Side-chain replacements in a minibinder against TerB

The target is the tellurite resistance protein TerB from Palleronia.

Target sequence: MRREIFAEAQPAPQPQRGGAPVGRMHELPEMELAAIVFLRAWCGDAGERQMIRRDLHSVLNPRDALLAEQRFATLIRLVLAQARSPIMHHHLDCACYGGHESAFAQMIAATAGRDRDEALLFAATLVVGPAAHEAVLQAEDLAPAFLALARAGRAEPVPQGATRH

Starting binder sequence: DDKEILKKKLAKYGFTKQQQFAILLLLEQYGGNKEIAKIIIEHAKDIHEKFDEKEFEKLIKKLKKHVDPEDFFHIVSVLYLVFKRIRRRR

Co-folded model of the target and the binder:
């Protein structure tokens, strides 16, 4: 029995749970940009994952880069395994970012800024309760790596007009 | 549009952009139920001005009727962190 139910229920875009665009990549602080790029690359193919290794080695000595890579893998595996729902991310070169990506990036940025309560808020939006504390602890271990990535990004001029059209 | 209305109301009550973001992401994750958003708004002003455990309990009692039990604890923990931070940061 077909009712005019479709007229009252808006077709909700279910595939946008945590993936709906909330901002543009070029507007992000360097640390948040790096965190989102790493999240996307980790979820991509093997070639994209190699970018994580390259970026870390470009800003850290080989031993610290290897350790940071292992720590990032540990953090992201925790987040993906303990997520309440699938973590939604955009393609690596998409100019927009979504809410899940933003929460992940802000968790990392908050730990680097030593704001554990804010980091915990963002972690709690992504993962179940006990995992949120663990995610924050692991993100704190990564803070030196993301600080190094952020410093390197600020030192290289970015042609503003070249990335915008 | 419902997201923008909620965002503007939360901003009016003094919620930071990070707190607004966390609430909006939470609502997006659980289907954007208008009743959940309405209930949050009804209690947010009173809790924001002066954190009150009894008012927070009223909020979560009403929310419990509109969410699955498995989701309830996640929602409560995020909201608690949001409202606790308001008292701390004023």

All structures and binding effects described here are computed predictions, and none is a laboratory measurement.

The L25Q variant is predicted to bind the target far worse than the starting design, and is dropped. Binder L25, in helix 2, lies against target G99 and H100. Glycine has no side chain, so a leucine can sit close to the helix backbone there. With glutamine, the complex has no reliable predicted arrangement. The likely cost is a polar amide placed where it sheds water without finding good hydrogen-bond partners.

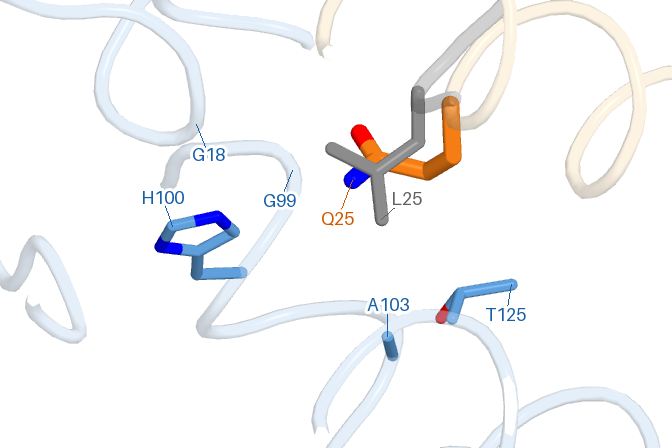
Binder L25Q near target G99, H100 and T125, with the old side chain in gray, the new one in orange and target residues in blue, as in all close-ups. The close-ups each come from a single predicted structure, whose polar contacts are dashed; the text counts only contacts that most of the models share.

The Q18T/E28K variant is predicted to engage the target far less strongly than the baseline, which remains the starting design. Both positions are in binder helix 2. Q18 rests against target E118 and F122, while E28 lies along target R17 and hydrogen-bonds to the backbone of G18. The variant cannot be placed on the target with any certainty. Threonine has less reach than glutamine, and lysine brings a positive charge next to an arginine, so either replacement could be responsible.

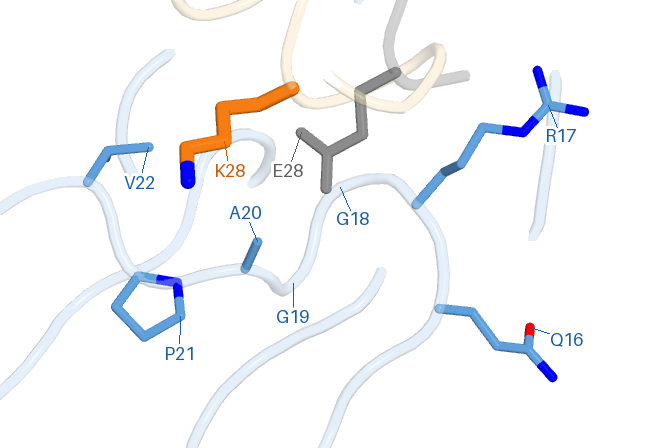
Binder E28K beside the target stretch from Q16 to V22, including R17 and G18.

With A11K and S77W, the complex is predicted to form more readily, and this candidate becomes the baseline. Binder position 11, in helix 1, has no lasting contact with the target as either alanine or lysine. S77 in helix 5 has none either, but W77 reaches target A124, G129 and A132. These small residues leave room for a broad ring to lie against them and bury nonpolar surface. That makes tryptophan the more plausible source of the gain, although the replacements are not tested separately.

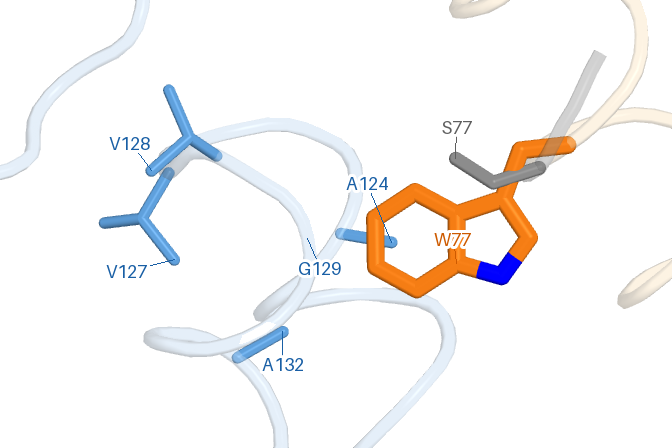
Binder S77W with target A124, V127, V128, G129 and A132.

The Y30N variant is predicted to bind better, and is kept as the new baseline. Binder Y30, in helix 2, hydrogen-bonds to target R84, whereas N30 makes no steady contact with the target. Meanwhile, binder E28 gains a hydrogen bond to the backbone of target G19. Removing the bulky ring may let this end of the helix settle better against the target loop. The tyrosine's hydrogen bond appears dispensable.

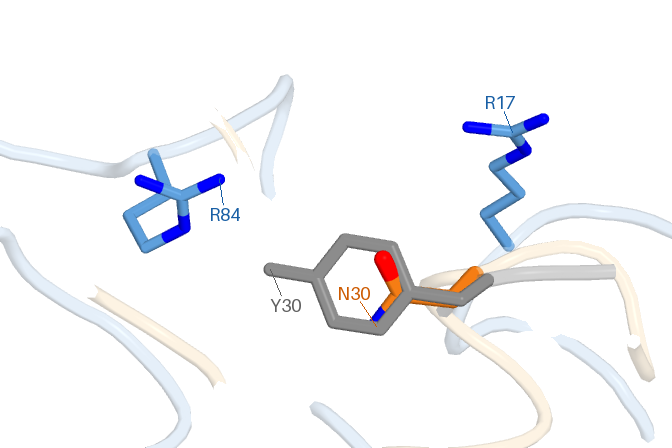
Binder Y30N near target R17 and R84.

The Q29N/H74K variant engages the target far less strongly than the baseline in the prediction, and is discarded. Binder Q29 hydrogen-bonds to target H100 and the backbone of T125, and its own backbone bonds to target R17. Binder H74, in helix 5, lies against target R84 and hydrogen-bonds both to it and to the backbone of A124. No dependable bound structure emerges for the variant. Asparagine may be too short to reach the glutamine's partners, and lysine may be repelled by R84, but the two effects cannot be separated.

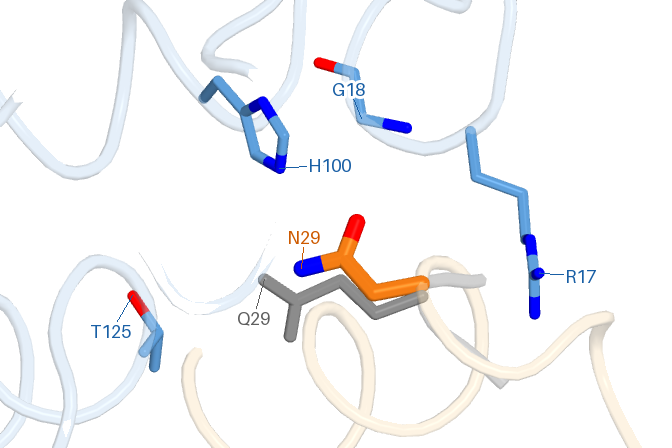
Binder Q29N with target R17, G18, H100 and T125.

Upon Q29Y and E70L, the modelled complex forms far less readily, so the baseline stands. Binder E70, in helix 5, only grazes target R84, while Q29 holds the hydrogen bonds just described. The variant's position on the target is again uncertain. A rigid tyrosine ring is unlikely to reproduce the geometry of the glutamine amide, and leucine removes a negative charge near the arginine. Position 29 is the stronger suspect, because it is changed in the preceding candidate too.

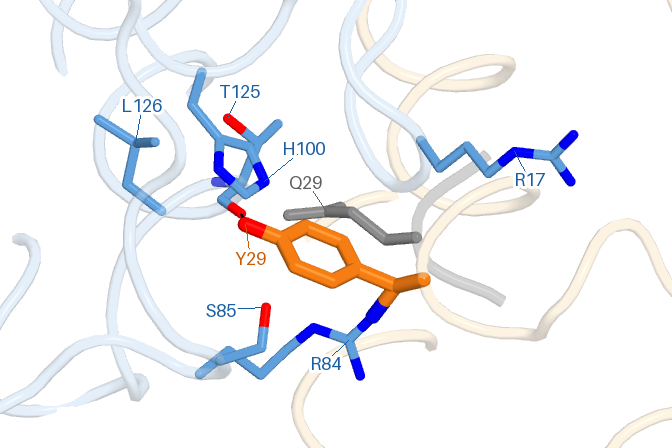
Binder Q29Y among target R17, R84, S85, H100, T125 and L126.

The L25E variant is dropped, with far worse predicted binding. In this baseline, binder L25 touches target T125 as well as G99 and H100. Glutamate, like glutamine before it, leaves the binder without a credible placement. Since both a neutral and a charged polar side chain fare badly, the simplest inference is that this spot needs nonpolar contact.

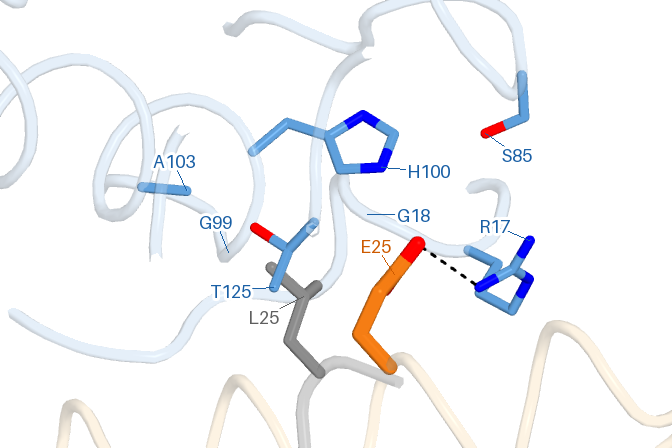
Binder L25E with nearby target residues, including G99, H100, A103 and T125.

The K84R variant is expected to engage the target about as strongly as the baseline, and is not carried forward. Binder K84, in helix 5, has no persistent target contact, while arginine at this position forms a salt bridge with target D117. An exposed ion pair competes with water and restrains a flexible side chain, which may explain why the added contact brings no clear benefit.

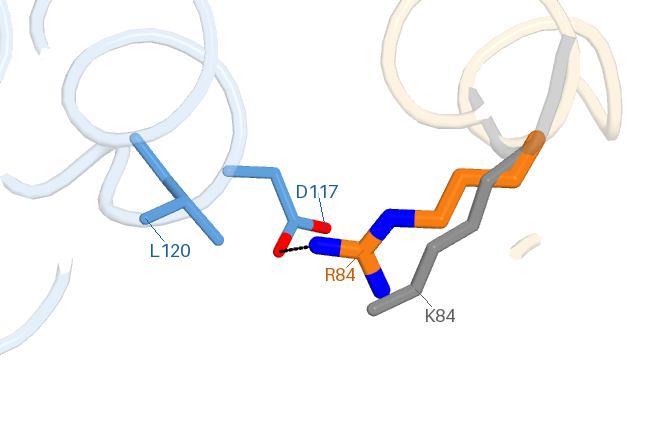
Binder K84R with target D117 and L120.

Upon E28D, the complex is predicted to form about as readily, and the baseline keeps glutamate. Binder E28 lies against target R17 and G18 and hydrogen-bonds to the backbone of G18, G19 and A20. The shorter aspartate retains only the R17 contact and the G18 bond, and binder L25 loses touch with target H100. The acid's position beside R17 and G18 seems to matter more than its further bonds along the loop.

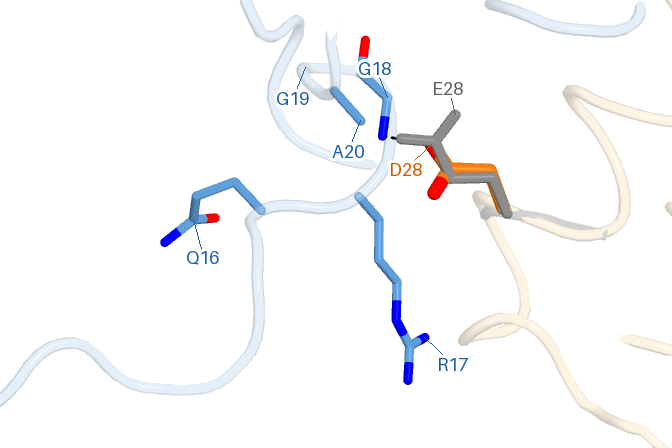
Binder E28D beside target Q16, R17, G18, G19 and A20.

The E49N/V82A variant binds better in the prediction, and becomes the baseline. Binder position 49 is in a loop and has no regular target contact before or after. V82, in helix 5, sits against target L121, which A82 only brushes, and the backbone of binder Q29 loses its bond to target R17. These contacts do not explain the gain. Alanine suits a helix better than valine does, and E49N removes a negative charge, but neither can be credited alone.

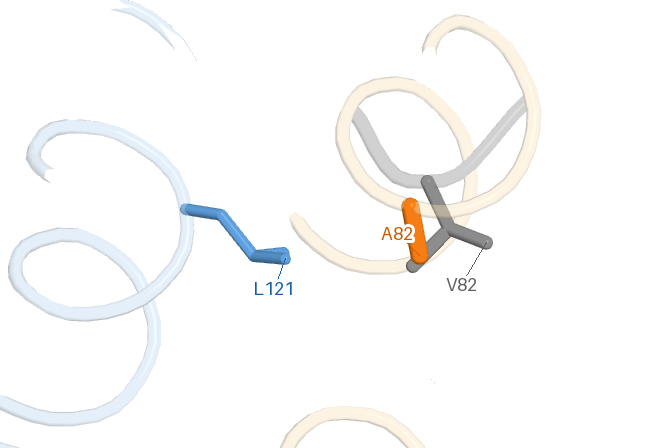
Binder V82A next to target L121.

The K3A/E28D variant is predicted to engage the target more strongly than the baseline, and both replacements are carried forward. Binder position 3, in helix 1, makes no sustained target contact as lysine or alanine. D28 again keeps the R17 contact and the G18 backbone bond, giving up the glutamate's close contact with target G18 and its bond to A20. The backbone bond from binder Q29 to target R17 returns. E28D alone was neutral earlier, so the gain may reflect an indirect effect of K3A or the changed background.

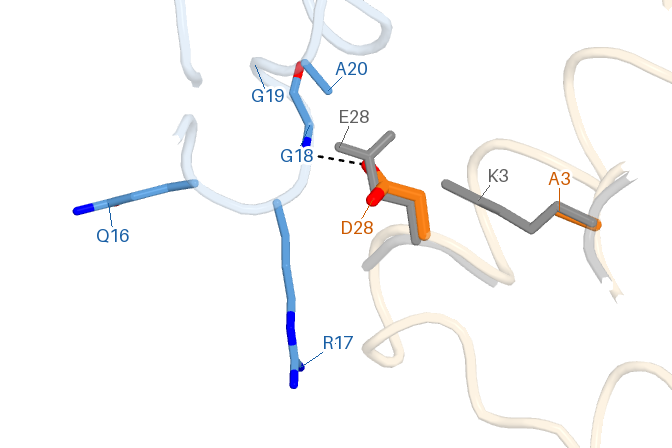
Binder E28D, from the candidate that also carries K3A, beside target Q16 to A20.

With D28E and Q29R, the computed complex forms far less readily, and the candidate is set aside. In the baseline, binder D28 holds target R17 and G18, and binder Q29 bonds to R17 and the backbone of T125. The variant has no trustworthy bound arrangement. Earlier baselines accommodate glutamate at 28, so suspicion falls on the arginine, which is longer than glutamine and adds positive charge near target R17 and R84.

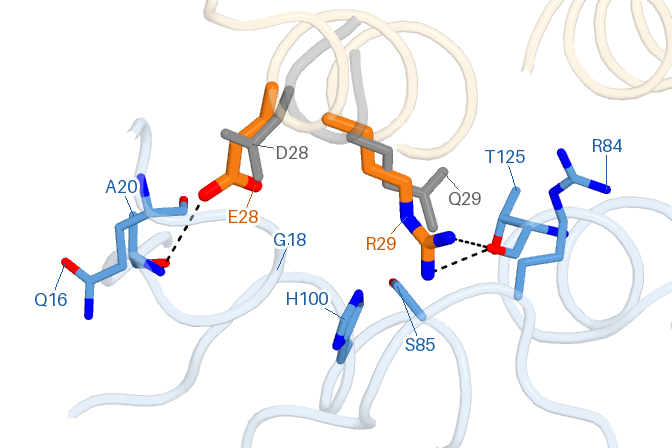
Binder Q29R and D28E with surrounding target residues, including G18, R84, H100 and T125.

The F21M variant is kept as the new baseline, with better predicted binding. Binder F21, in helix 2, contacts target G99, S102, A103 and F122. Methionine keeps F122, leaves the others and reaches Q106, while neighboring binder A22 gains contact with target F122. A flexible nonpolar chain may fit this surface more comfortably than a rigid ring, letting the helix settle against F122.

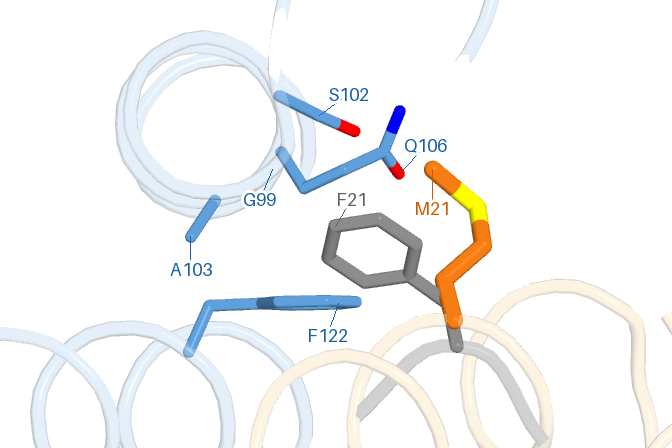
Binder F21M with target G99, S102, A103, Q106 and F122.

The D28E variant is modelled to engage the target about as strongly as the baseline, so aspartate stays. Binder E28 keeps the aspartate's contacts, regains close contact with target G18 and bonds to the backbone of A20, to no evident benefit. The two acids again look interchangeable. This supports the inference that K3A contributed to the earlier gain and that Q29R caused the earlier loss.

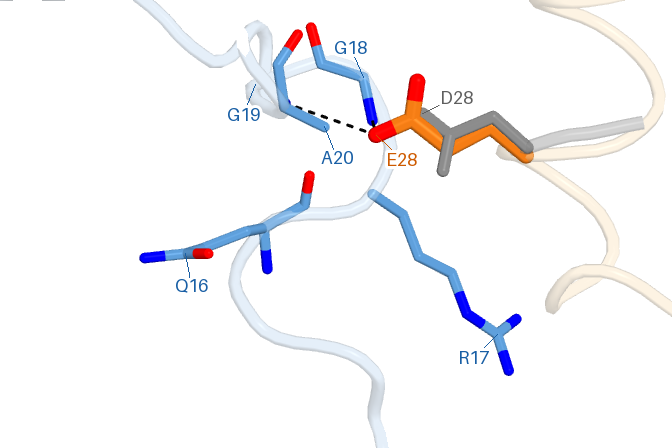
Binder D28E beside target Q16, R17, G18, G19 and A20.

Upon R89K, the complex is predicted to form about as readily, and the replacement is not kept. Binder position 89 lies in the C-terminal loop, where neither residue makes stable contact with the target. An unchanged outcome is reasonable for an exchange of positive side chains outside the interface.

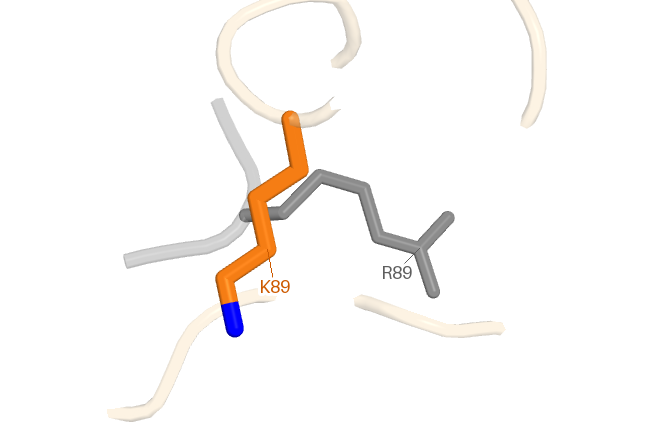
Binder R89K, with no target residue close enough to be drawn.

The best design overall is the baseline established by F21M, carrying K3A, A11K, F21M, E28D, Y30N, E49N, S77W and V82A. It is predicted to bind far better than the starting design, and its interface is modelled with confidence.

Final binder sequence: DDAEILKKKLKKYGFTKQQQMAILLLLDQNGGNKEIAKIIIEHAKDIHNKFDEKEFEKLIKKLKKHVDPEDFFHIVWVLYLAFKRIRRRR

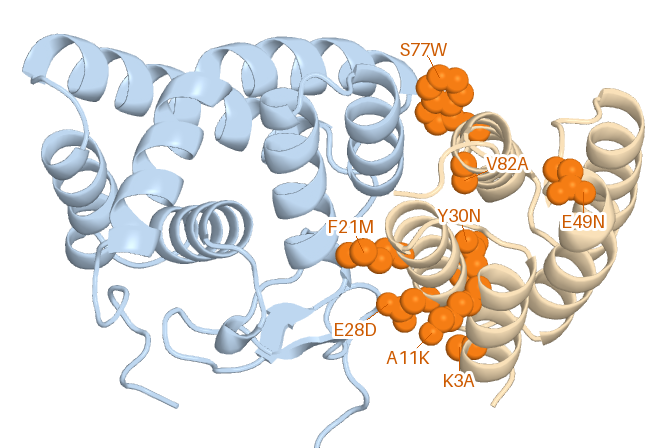
The whole final complex, with the target in pale blue, the binder in pale orange and the side chains that differ from the start as orange spheres.

Against TerB, the predictions favor a binder that lays the nonpolar faces of helices 2 and 5 on the target. In helix 2, they favor leucine at 25 against target G99, H100 and T125, and methionine over phenylalanine at 21 against Q106 and F122. In helix 5, they appear to favor tryptophan at 77, which finishes against target L120, A124 and H133. Binder A22, V78 and L81, never varied, complete the cover of target L120 to T125, and alanine is enough at 82.

Around this core, the predictions favor either acid at binder 28 beside target R17 and G18, glutamine at 29 for the T125 backbone, and asparagine over tyrosine at 30. The best design also retains binder Q18 against target E118 and F122, binder D71 and H74 against target R84, and binder R85 paired with target D115 and E118, though none is tested alone. The predictions argue most clearly against glutamine or glutamate at 25. They also argue against replacing Q29 or putting lysine at 28 or 74 near the target's arginines, although that evidence comes only from paired replacements.